Mutations in a Nanobody Against Acyl-CoA Thioesterase

The target is an acyl-CoA thioesterase from Xanthomonadales, and the binder is a nanobody of 113 residues. Structures and binding outcomes here are all computed; nothing was measured in a laboratory. Residues are numbered sequentially along each chain shown, not by an antibody scheme.

Target sequence: MNDATPAHCYRMELSPRWGDLDAMNHVNNATYLRYLEEARIQWLNDQDTAWFDADNAPVLASATVNYRMPIEYPSRIAIELFALRIGTSSLTIGHRILDAGNGALHGDGHVVVVWIDRGSGKSSPLPEGIRRAAEKIARAE

Starting design: QVQLQESGGGLVQPGGSLRLSCAASGTPIQFFEWGWYRQAPGKERELVASIFFTEKTDYAESVEGRFTISRDNVKNTLYLQMNSLKPEDTAMYYCRDEDSESWGQGTQVTVSS

Structure prediction before any mutation:
């Protein structure tokens, strides 16, 4: 199956650990969220700019995962991230979880991240560097 | 994409109350900053109330204590409860999704003198 990567996306690969599995040799559904979190953190850490500070930090407001094909062990998976919406204070980050070798789709969905001012609890604008980074992985849909 | 429709305006006597509604589609109301604005004839739009992702609210000094912003995440609807209305509150009222910068069409509030 040609599971073409969007022209602009961030890609990370990982292998499930034995402990990630249920009794049916399937990665536990909650573990998908841990893999997706790791991909987002690596994307953010790869930028030349800080993504949080003492005053402003991102909060995960929503996460959606569709479970398509079970992930089995052993395997190698790829996580692709792309920006679906870039708002004043928010990012909606789409994701795909793929078999790294054959491109089979294991899962997809999105998360909503909102930057807030830590002291006031009000929304704060995306850091400039993060807005630019999100634009580089924006989906052209 | 984002569509906002205000309702609930009308004619009311001084001291009366109105509740404005803003039905939203194409955006989930619960995750973002929202505002109510008003525009009197010949004046610029002014922000009267804000509600944030954290549920914190802010109000313009002229309406504090009289107006209450709130939202219903199930109905995807923003509200403005307006009590103790004054002739100075006469204006077209608009809701705004601050994150997408989208505006509604407005609903007229007229407080008879």
């Amino acid at each position: 199956m040609n599971d073409a990567t969007p022209a602009h996306c961030y890609r990370m690969e990982l292998s499930p650990r034995w402990g990630d599995l249920d009794a049916m040799n399937h990665v536990n559904n909650a573990t998908y969220l841990r893999y997706l979190e790791e991909a987002r953190i690596q994307w953010l850490n790869d930028q030349d700019t800080a993504w949080f500070d003492a005053d402003n930090a991102p909060v995960l407001a929503s996460a959606t995962v569709n479970y398509r094909m079970p992930i089995e062990y052993p395997s190698r998976i790829a996580i692709e991230l792309f920006a679906l919406r870039i708002g004043t204070s928010s990012l909606t980050i789409g994701h795909r979880i793929l078999d790294a070798g054959n491109g089979a789709l294991h899962g997809d969905g999105h998360v909503v991240v909102v930057w807030i001012d830590r002291g006031s609890g009000k929304s704060s604008p995306l850091p400039e560097g993060i807005r630019r980074a999100a634009e580089k992985i924006a989906r052209a849909e | 994409q984002v569509q906002l429709q205000e309702s609930g305006g009308g004619l009311v006597q001084p001291g009366g109350s109105l509740r404005l509604s803003c039905a939203a589609s194409g955006t989930p109301i619960q995750f973002f900053e929202w505002g109510w604005y008003r525009q009197a004839p010949g004046k610029e739009r002014e922000l009267v109330a804000s509600i944030f992702f954290t549920e914190k609210t802010d109000y313009a000094e002229s309406v504090e204590g009289r107006f209450t912003i709130s939202r219903d995440n199930v109905k995807n609807t923003l509200y403005l409860q307006m009590n103790s209305l004054k002739p100075e509150d006469t204006a077209m009222y608009y809701c705004r999704d601050e994150d997408s910068e989208s505006w509604g069409q407005g609903t007229q509030v007229t407080v008879s003198s």

In its modelled pose, the starting nanobody uses all three CDR loops. In CDR1, F31 rests on the target's A61 and S62, and F32 lies against R85 and S90. In CDR2, F52 covers K122, F53 sits on V59 and A61, T54 hydrogen-bonds to the backbone of G121, and D58 forms a salt bridge with K122. In CDR3, D97 and D99 both pair with R85, and D99 also hydrogen-bonds along the loop T88, S89 and S90. The target thus offers two positive charges, R85 and K122, beside a patch of small and greasy strand residues.

Each trial mutates the reference, meaning the best design so far. A variant predicted to bind better becomes the new reference; otherwise the reference stays.

Trial 1. Is the interaction with the target likely to be reinforced by W34H in CDR1 together with T54Y in CDR2?
Result: Yes, predicted to be reinforced, and the double mutant becomes the reference. Position 34 has no steady target contact before or after. T54 gives up its hydrogen bond to the G121 backbone, and Y54 only grazes V59. Elsewhere, F32 shifts from R85 to V114, F53 also reaches V114, and E33 gains a hydrogen bond to the S123 backbone. These new contacts may help, but the pair cannot be split into separate contributions.

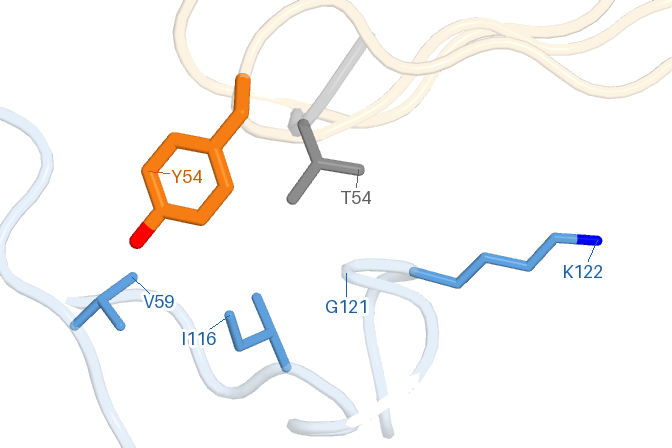
Close-up of T54Y, with the old side chain in gray, the new one in orange and target residues V59, I116, G121 and K122 in blue. Only one of the repeated predictions is pictured each time, with dashes for its possible hydrogen bonds; the description keeps to bonds found in a majority of the models.

Trial 2. Should F32H in CDR1 and F52K in CDR2 go into the affinity-maturation round?
Result: No; the pair is predicted to undermine binding badly, and the reference stays. In the reference, F32 lies on S90, V112 and V114, while F52 covers G121 and K122. The model finds no trustworthy placement for the variant, so its new contacts cannot be read. One plausible reason is that both mutations replace a greasy aromatic ring with a more polar side chain, and K52 would also bring a positive charge near K122. Which mutation does more harm is unknown.

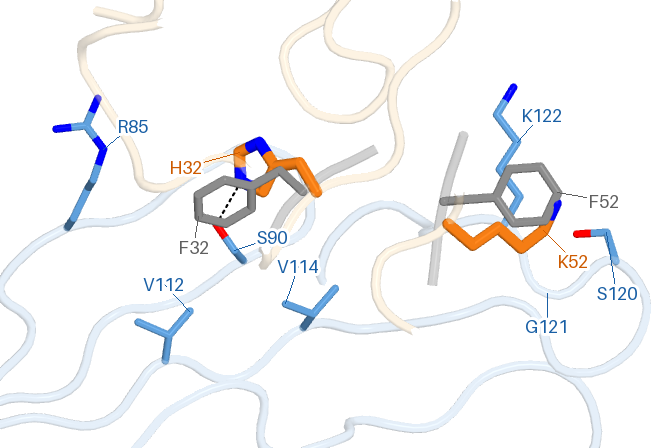
Close-up of F32H and F52K with target residues R85, S90, V112, V114, S120, G121 and K122.

Trial 3. Classify the variant carrying F32V in CDR1 and S100G in CDR3 as affinity-enhancing, affinity-reducing or neutral toward the target.
Result: Affinity-reducing, by prediction, so the reference stays. F32 had covered S90, V112 and V114; V32 merely brushes S90. Position 100 makes the same slight contact with R85 either way. Nearby, E33 loses its hydrogen bond to the S123 backbone, and F53 loses V114 and I116. Valine is probably too small to fill the space of the phenylalanine ring, although S100G may contribute too.

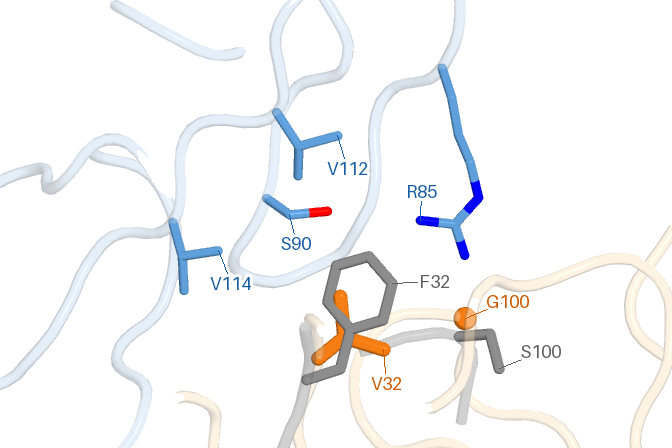
Close-up of F32V and S100G with target residues R85, S90, V112 and V114.

Trial 4. Identify the impact of F53W in CDR2 and D99L in CDR3 on the predicted binding strength of this binder.
Result: Binding strength is predicted to fall sharply, and the reference is unchanged. F53 had rested on V59, A61, V114 and I116. D99 had paired with R85, touched G87 and hydrogen-bonded with T88, S89 and S90. The variant has no reliable modelled pose. Leucine has no charge to offer R85, which likely matters, but F53W came along with it and its share is unresolved.

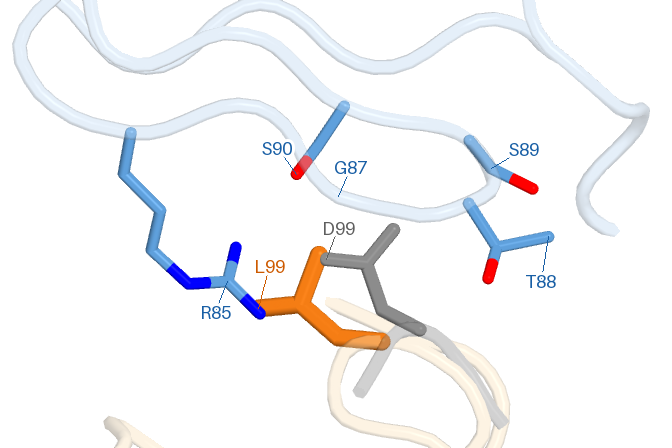
Close-up of D99L, laid onto the earlier design's pose, with target residues R85, G87, T88, S89 and S90.

Trial 5. Is the interaction with the target likely to be reinforced by Q30E and F32Y, both in CDR1?
Result: Yes, likely reinforced according to the prediction, and this variant is the new reference. Position 30 has no steady target contact in either version. Y32 keeps its hold on S90 and V112 but gives up V114. Tyrosine preserves the aromatic ring, which fits with the contacts it retains. The contacts do not explain why binding should improve, and the gain belongs to the pair.

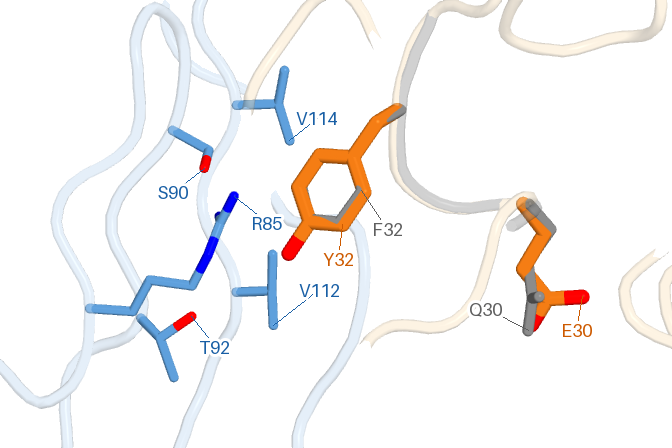
Close-up of F32Y and Q30E with target residues R85, S90, T92, V112 and V114.

Trial 6. Should T27V, in CDR1, go into the affinity-maturation round?
Result: Optional; predicted binding is about the same, so the reference is kept. T27 makes only slight contact with R85, while V27 lies against it more fully. That extra contact brings no predicted gain, perhaps because a greasy side chain offers little to a charged arginine.

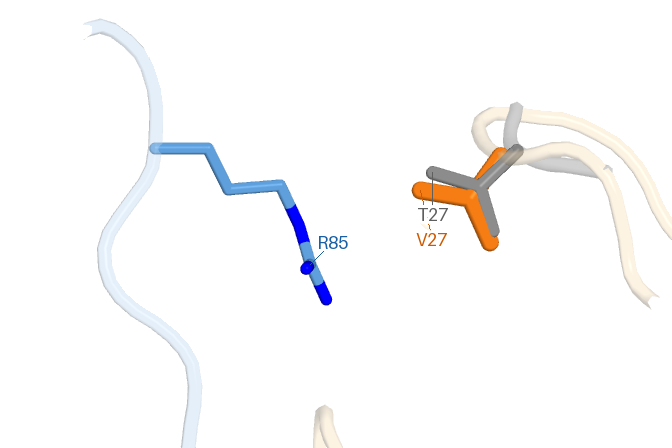
Close-up of T27V with target residue R85.

Trial 7. Classify the variant carrying T27V in CDR1 and D58I in CDR2 as affinity-enhancing, affinity-reducing or neutral toward the target.
Result: Affinity-reducing, by prediction, and the reference stays. V27 again lies against R85, but D58 loses its salt bridge with K122, and I58 touches nothing steadily. Around it, E33 no longer rests on K122, S50 loses its hydrogen bond to K122, and F52 trades V114 for G121. Since T27V alone was neutral on this same reference, the loss points to D58I. Isoleucine has no negative charge with which to pair with K122.

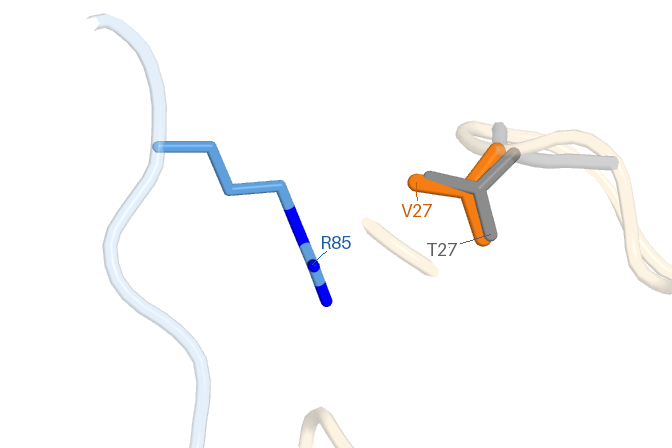
Close-up of T27V with target residue R85.

Trial 8. Identify the impact of F53L, in CDR2, on the predicted binding strength of this binder.
Result: Binding strength is predicted to increase, and the variant becomes the reference. F53 had covered V59, A61, V114 and I116, whereas L53 only skims V59 and A61. T27 now rests more fully on R85. Leucine is smaller but still greasy, so it suits the surface in character. Even so, the contacts at position 53 shrink and do not account for the gain. As the only mutation, F53L can be given the credit.

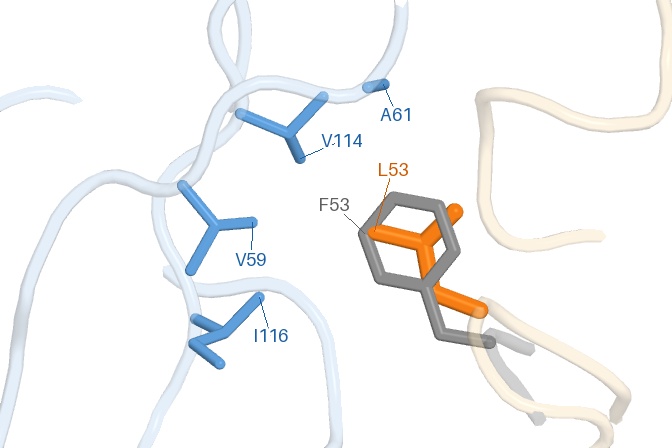
Close-up of F53L with target residues V59, A61, V114 and I116.

Trial 9. Is the interaction with the target likely to be reinforced by T27I in CDR1 together with D99E in CDR3?
Result: No, likely undermined, with a large predicted loss; the reference stays. E99 keeps the salt bridge with R85, the contact with G87 and most hydrogen bonds, though it loses the one to the S90 backbone. I27 has less contact with R85 than T27 did. F31 also loses V112, and E101 loses its hydrogen bond to T88. Glutamate has the same charge as aspartate but is longer, so it may fit less well here. The visible changes are small for so large a drop, and the two mutations are not separated.

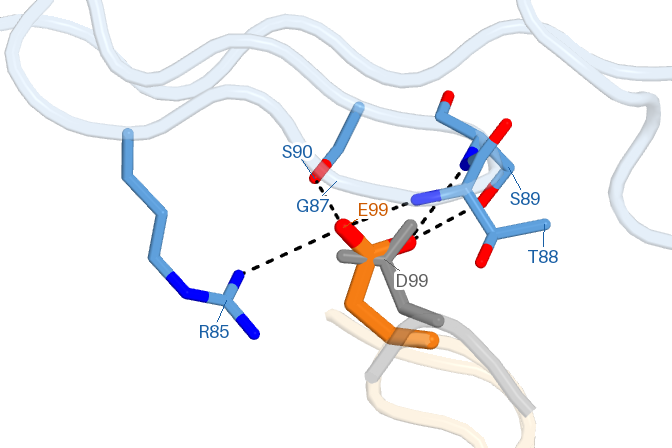
Close-up of D99E with target residues R85, G87, T88, S89 and S90.

Trial 10. Should D99R, in CDR3, go into the affinity-maturation round?
Result: No; it is predicted to undermine binding severely, and the reference is kept. D99 supplies a salt bridge to R85 and hydrogen bonds with T88, S89 and S90. With R99, no dependable pose emerges. The likely reason is charge: arginine puts a positive group where a negative one had faced R85, turning attraction into repulsion. This mutation stands alone, so the loss is its own.

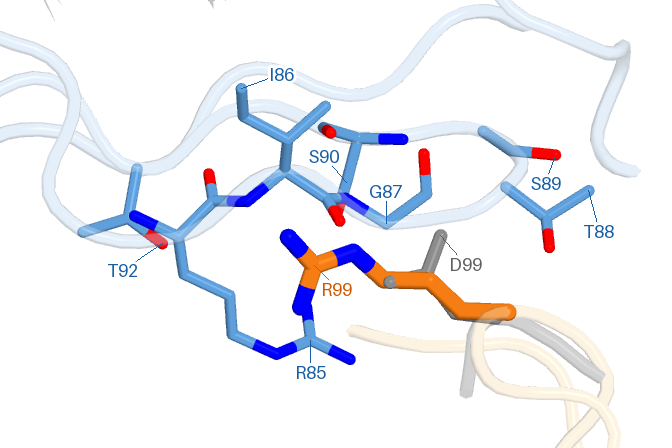
Close-up of D99R, laid onto the earlier design's pose, with target residues R85, I86, G87, T88, S89, S90 and T92.

Trial 11. Classify the variant carrying K56Q in CDR2 and D99H in CDR3 as affinity-enhancing, affinity-reducing or neutral toward the target.
Result: Strongly affinity-reducing, by prediction, with the reference unchanged. K56 had rested on G121, and D99 had held R85 and the T88 to S90 loop. The variant's pose is too uncertain to read contacts from. Histidine cannot supply the negative charge that pairs with R85, a probable cause, but any effect of K56Q is hidden within the pair.

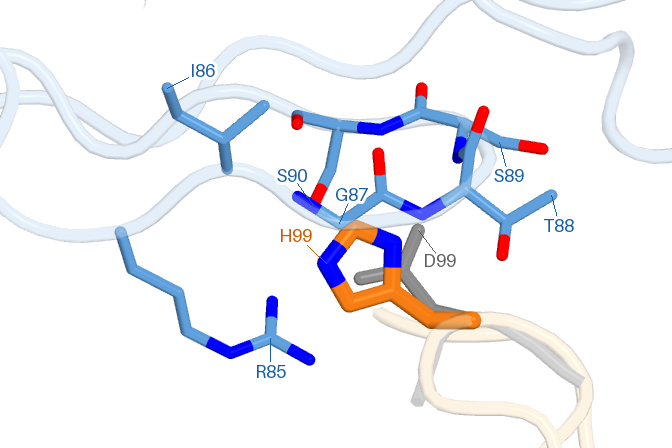
Close-up of D99H, laid onto the earlier design's pose, with target residues R85, I86, G87, T88, S89 and S90.

Trial 12. Identify the impact of E33L in CDR1 and F52Q in CDR2 on the predicted binding strength of this binder.
Result: Binding strength is predicted to drop sharply, and the reference stays. E33 had formed a salt bridge with K122 and hydrogen bonds to S123; L33 just touches S123. F52 had covered V114, I116, K122 and S123; Q52 keeps K122 and hydrogen-bonds to S123, but leaves V114 and I116. Y32 gains contact and a hydrogen bond with R85, yet S50 loses its bond to K122 and E101 its bond to T88. Losing both a charge and a greasy ring plausibly outweighs the new polar contacts.

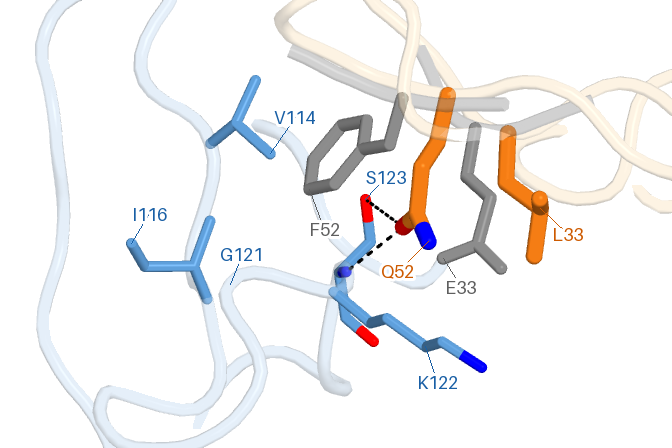
Close-up of F52Q and E33L with target residues V114, I116, G121, K122 and S123.

Trial 13. Is the interaction with the target likely to be reinforced by F52S in CDR2 together with E101N in CDR3?
Result: No, likely undermined, and by a wide predicted margin; the reference stays. S52 gains a hydrogen bond to the G121 backbone but loses the broad contact F52 had with V114, I116, K122 and S123. N101 keeps the hydrogen bond to T88 that E101 made. E33 loses its hydrogen bond to the S123 side chain, and T27 moves off R85. Serine is probably too small and polar to replace the ring, though this pair alone cannot settle the blame.

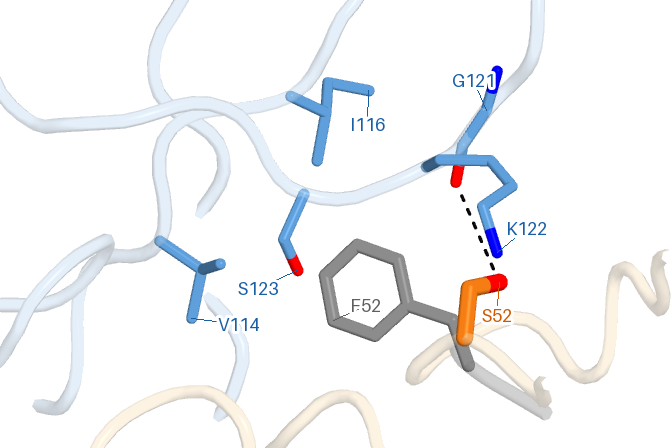
Close-up of F52S with target residues V114, I116, G121, K122 and S123.

Trial 14. Should D99Y, in CDR3, go into the affinity-maturation round?
Result: No; it is predicted to undermine binding heavily, so the reference is retained. D99 had joined R85 through a salt bridge and T88, S89 and S90 through hydrogen bonds. The model cannot settle on a pose with Y99. Tyrosine is bulky and lacks aspartate's negative charge, which likely costs the pairing with R85. No other mutation shares the blame.

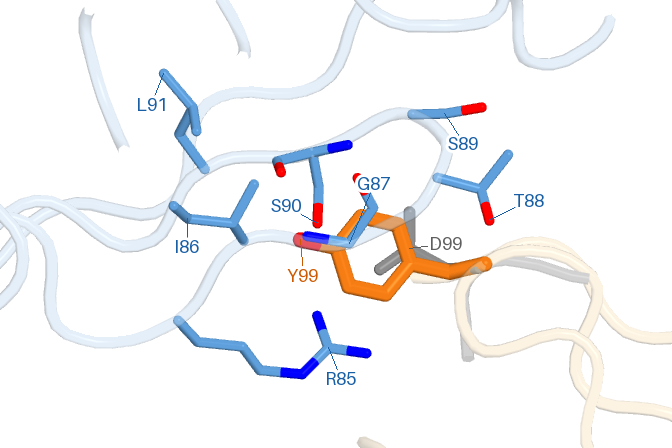
Close-up of D99Y, laid onto the earlier design's pose, with target residues R85, I86, G87, T88, S89, S90 and L91.

Trial 15. Classify the variant carrying E33K in CDR1 and D58H in CDR2 as affinity-enhancing, affinity-reducing or neutral toward the target.
Result: Strongly affinity-reducing, by prediction, and the reference does not change. E33 and D58 had both formed salt bridges with K122, and E33 had also hydrogen-bonded to S123. The variant yields no pose worth trusting. Two negative partners of K122 disappear, and K33 adds a positive charge that would likely repel it. The separate costs remain unknown.

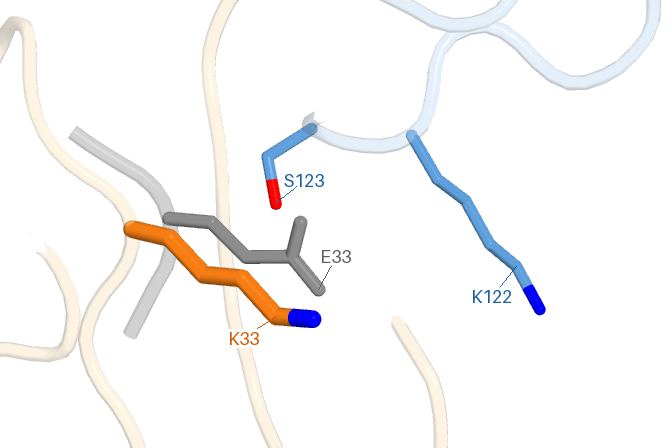
Close-up of E33K with target residues K122 and S123.

Trial 16. Identify the impact of F52S, in CDR2, on the predicted binding strength of this binder.
Result: Binding strength is predicted to decrease, and the reference stays. S52 still rests on K122 but abandons V114, I116 and S123. T27 also loses R85, and E33 loses its hydrogen bond to the S123 side chain. A small polar serine likely cannot cover the greasy strand residues as phenylalanine does. Here F52S acts alone, so it is harmful by itself; the larger drop alongside E101N suggests that E101N adds to the damage.

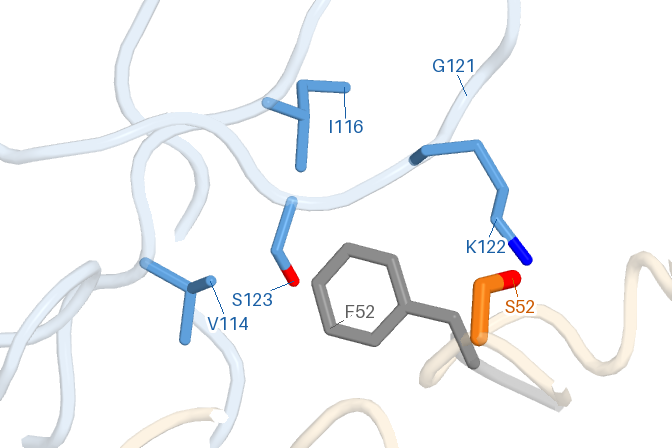
Close-up of F52S with target residues V114, I116, G121, K122 and S123.

The overall best is therefore the design reached in trial 8, which carries Q30E, F32Y, W34H, F53L and T54Y. It is predicted to bind far better than the starting design, and its modelled interface is confident.

Final design: QVQLQESGGGLVQPGGSLRLSCAASGTPIEFYEHGWYRQAPGKERELVASIFLYEKTDYAESVEGRFTISRDNVKNTLYLQMNSLKPEDTAMYYCRDEDSESWGQGTQVTVSS

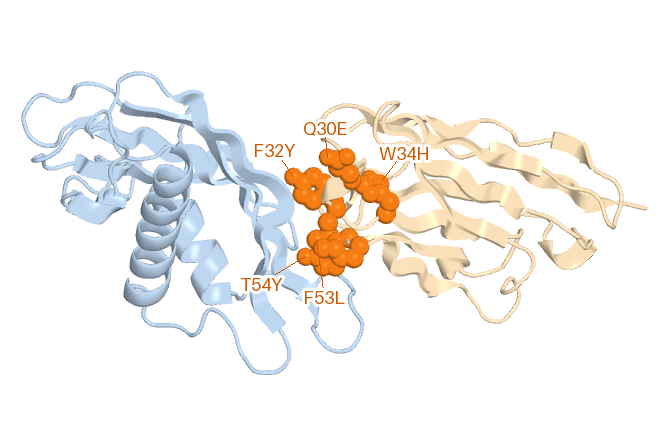
The whole final complex, with the target in pale blue, the binder in pale orange and the side chains that differ from the start as orange spheres.

What does this target want from a binder? The predictions favor a negative charge facing each of its two positive residues. Against R85, position 99 calls for aspartate specifically: arginine and tyrosine each fail alone, and leucine, histidine and even glutamate fail in pairs. Against K122, aspartate at 58 is well supported, and glutamate at 33 probably helps, though it was only ever changed alongside another residue.

Between these charges, the predictions favor greasy or aromatic cover. Position 52 wants phenylalanine, which reaches V114 and I116; serine alone weakens binding, and lysine and glutamine fail in pairs. Position 32 appears to want an aromatic ring, with tyrosine doing well beside Q30E, and valine and histidine doing poorly in their pairs. Position 53 favors leucine over phenylalanine, for reasons the contacts do not show, while tryptophan there is unresolved. Position 27 tolerates valine without benefit.

What should be avoided is positive charge near R85 or K122, loss of the acids that face them, and small or polar replacements for F52. The shares of Q30E, W34H and T54Y in the gains remain open, because each arrived with a partner.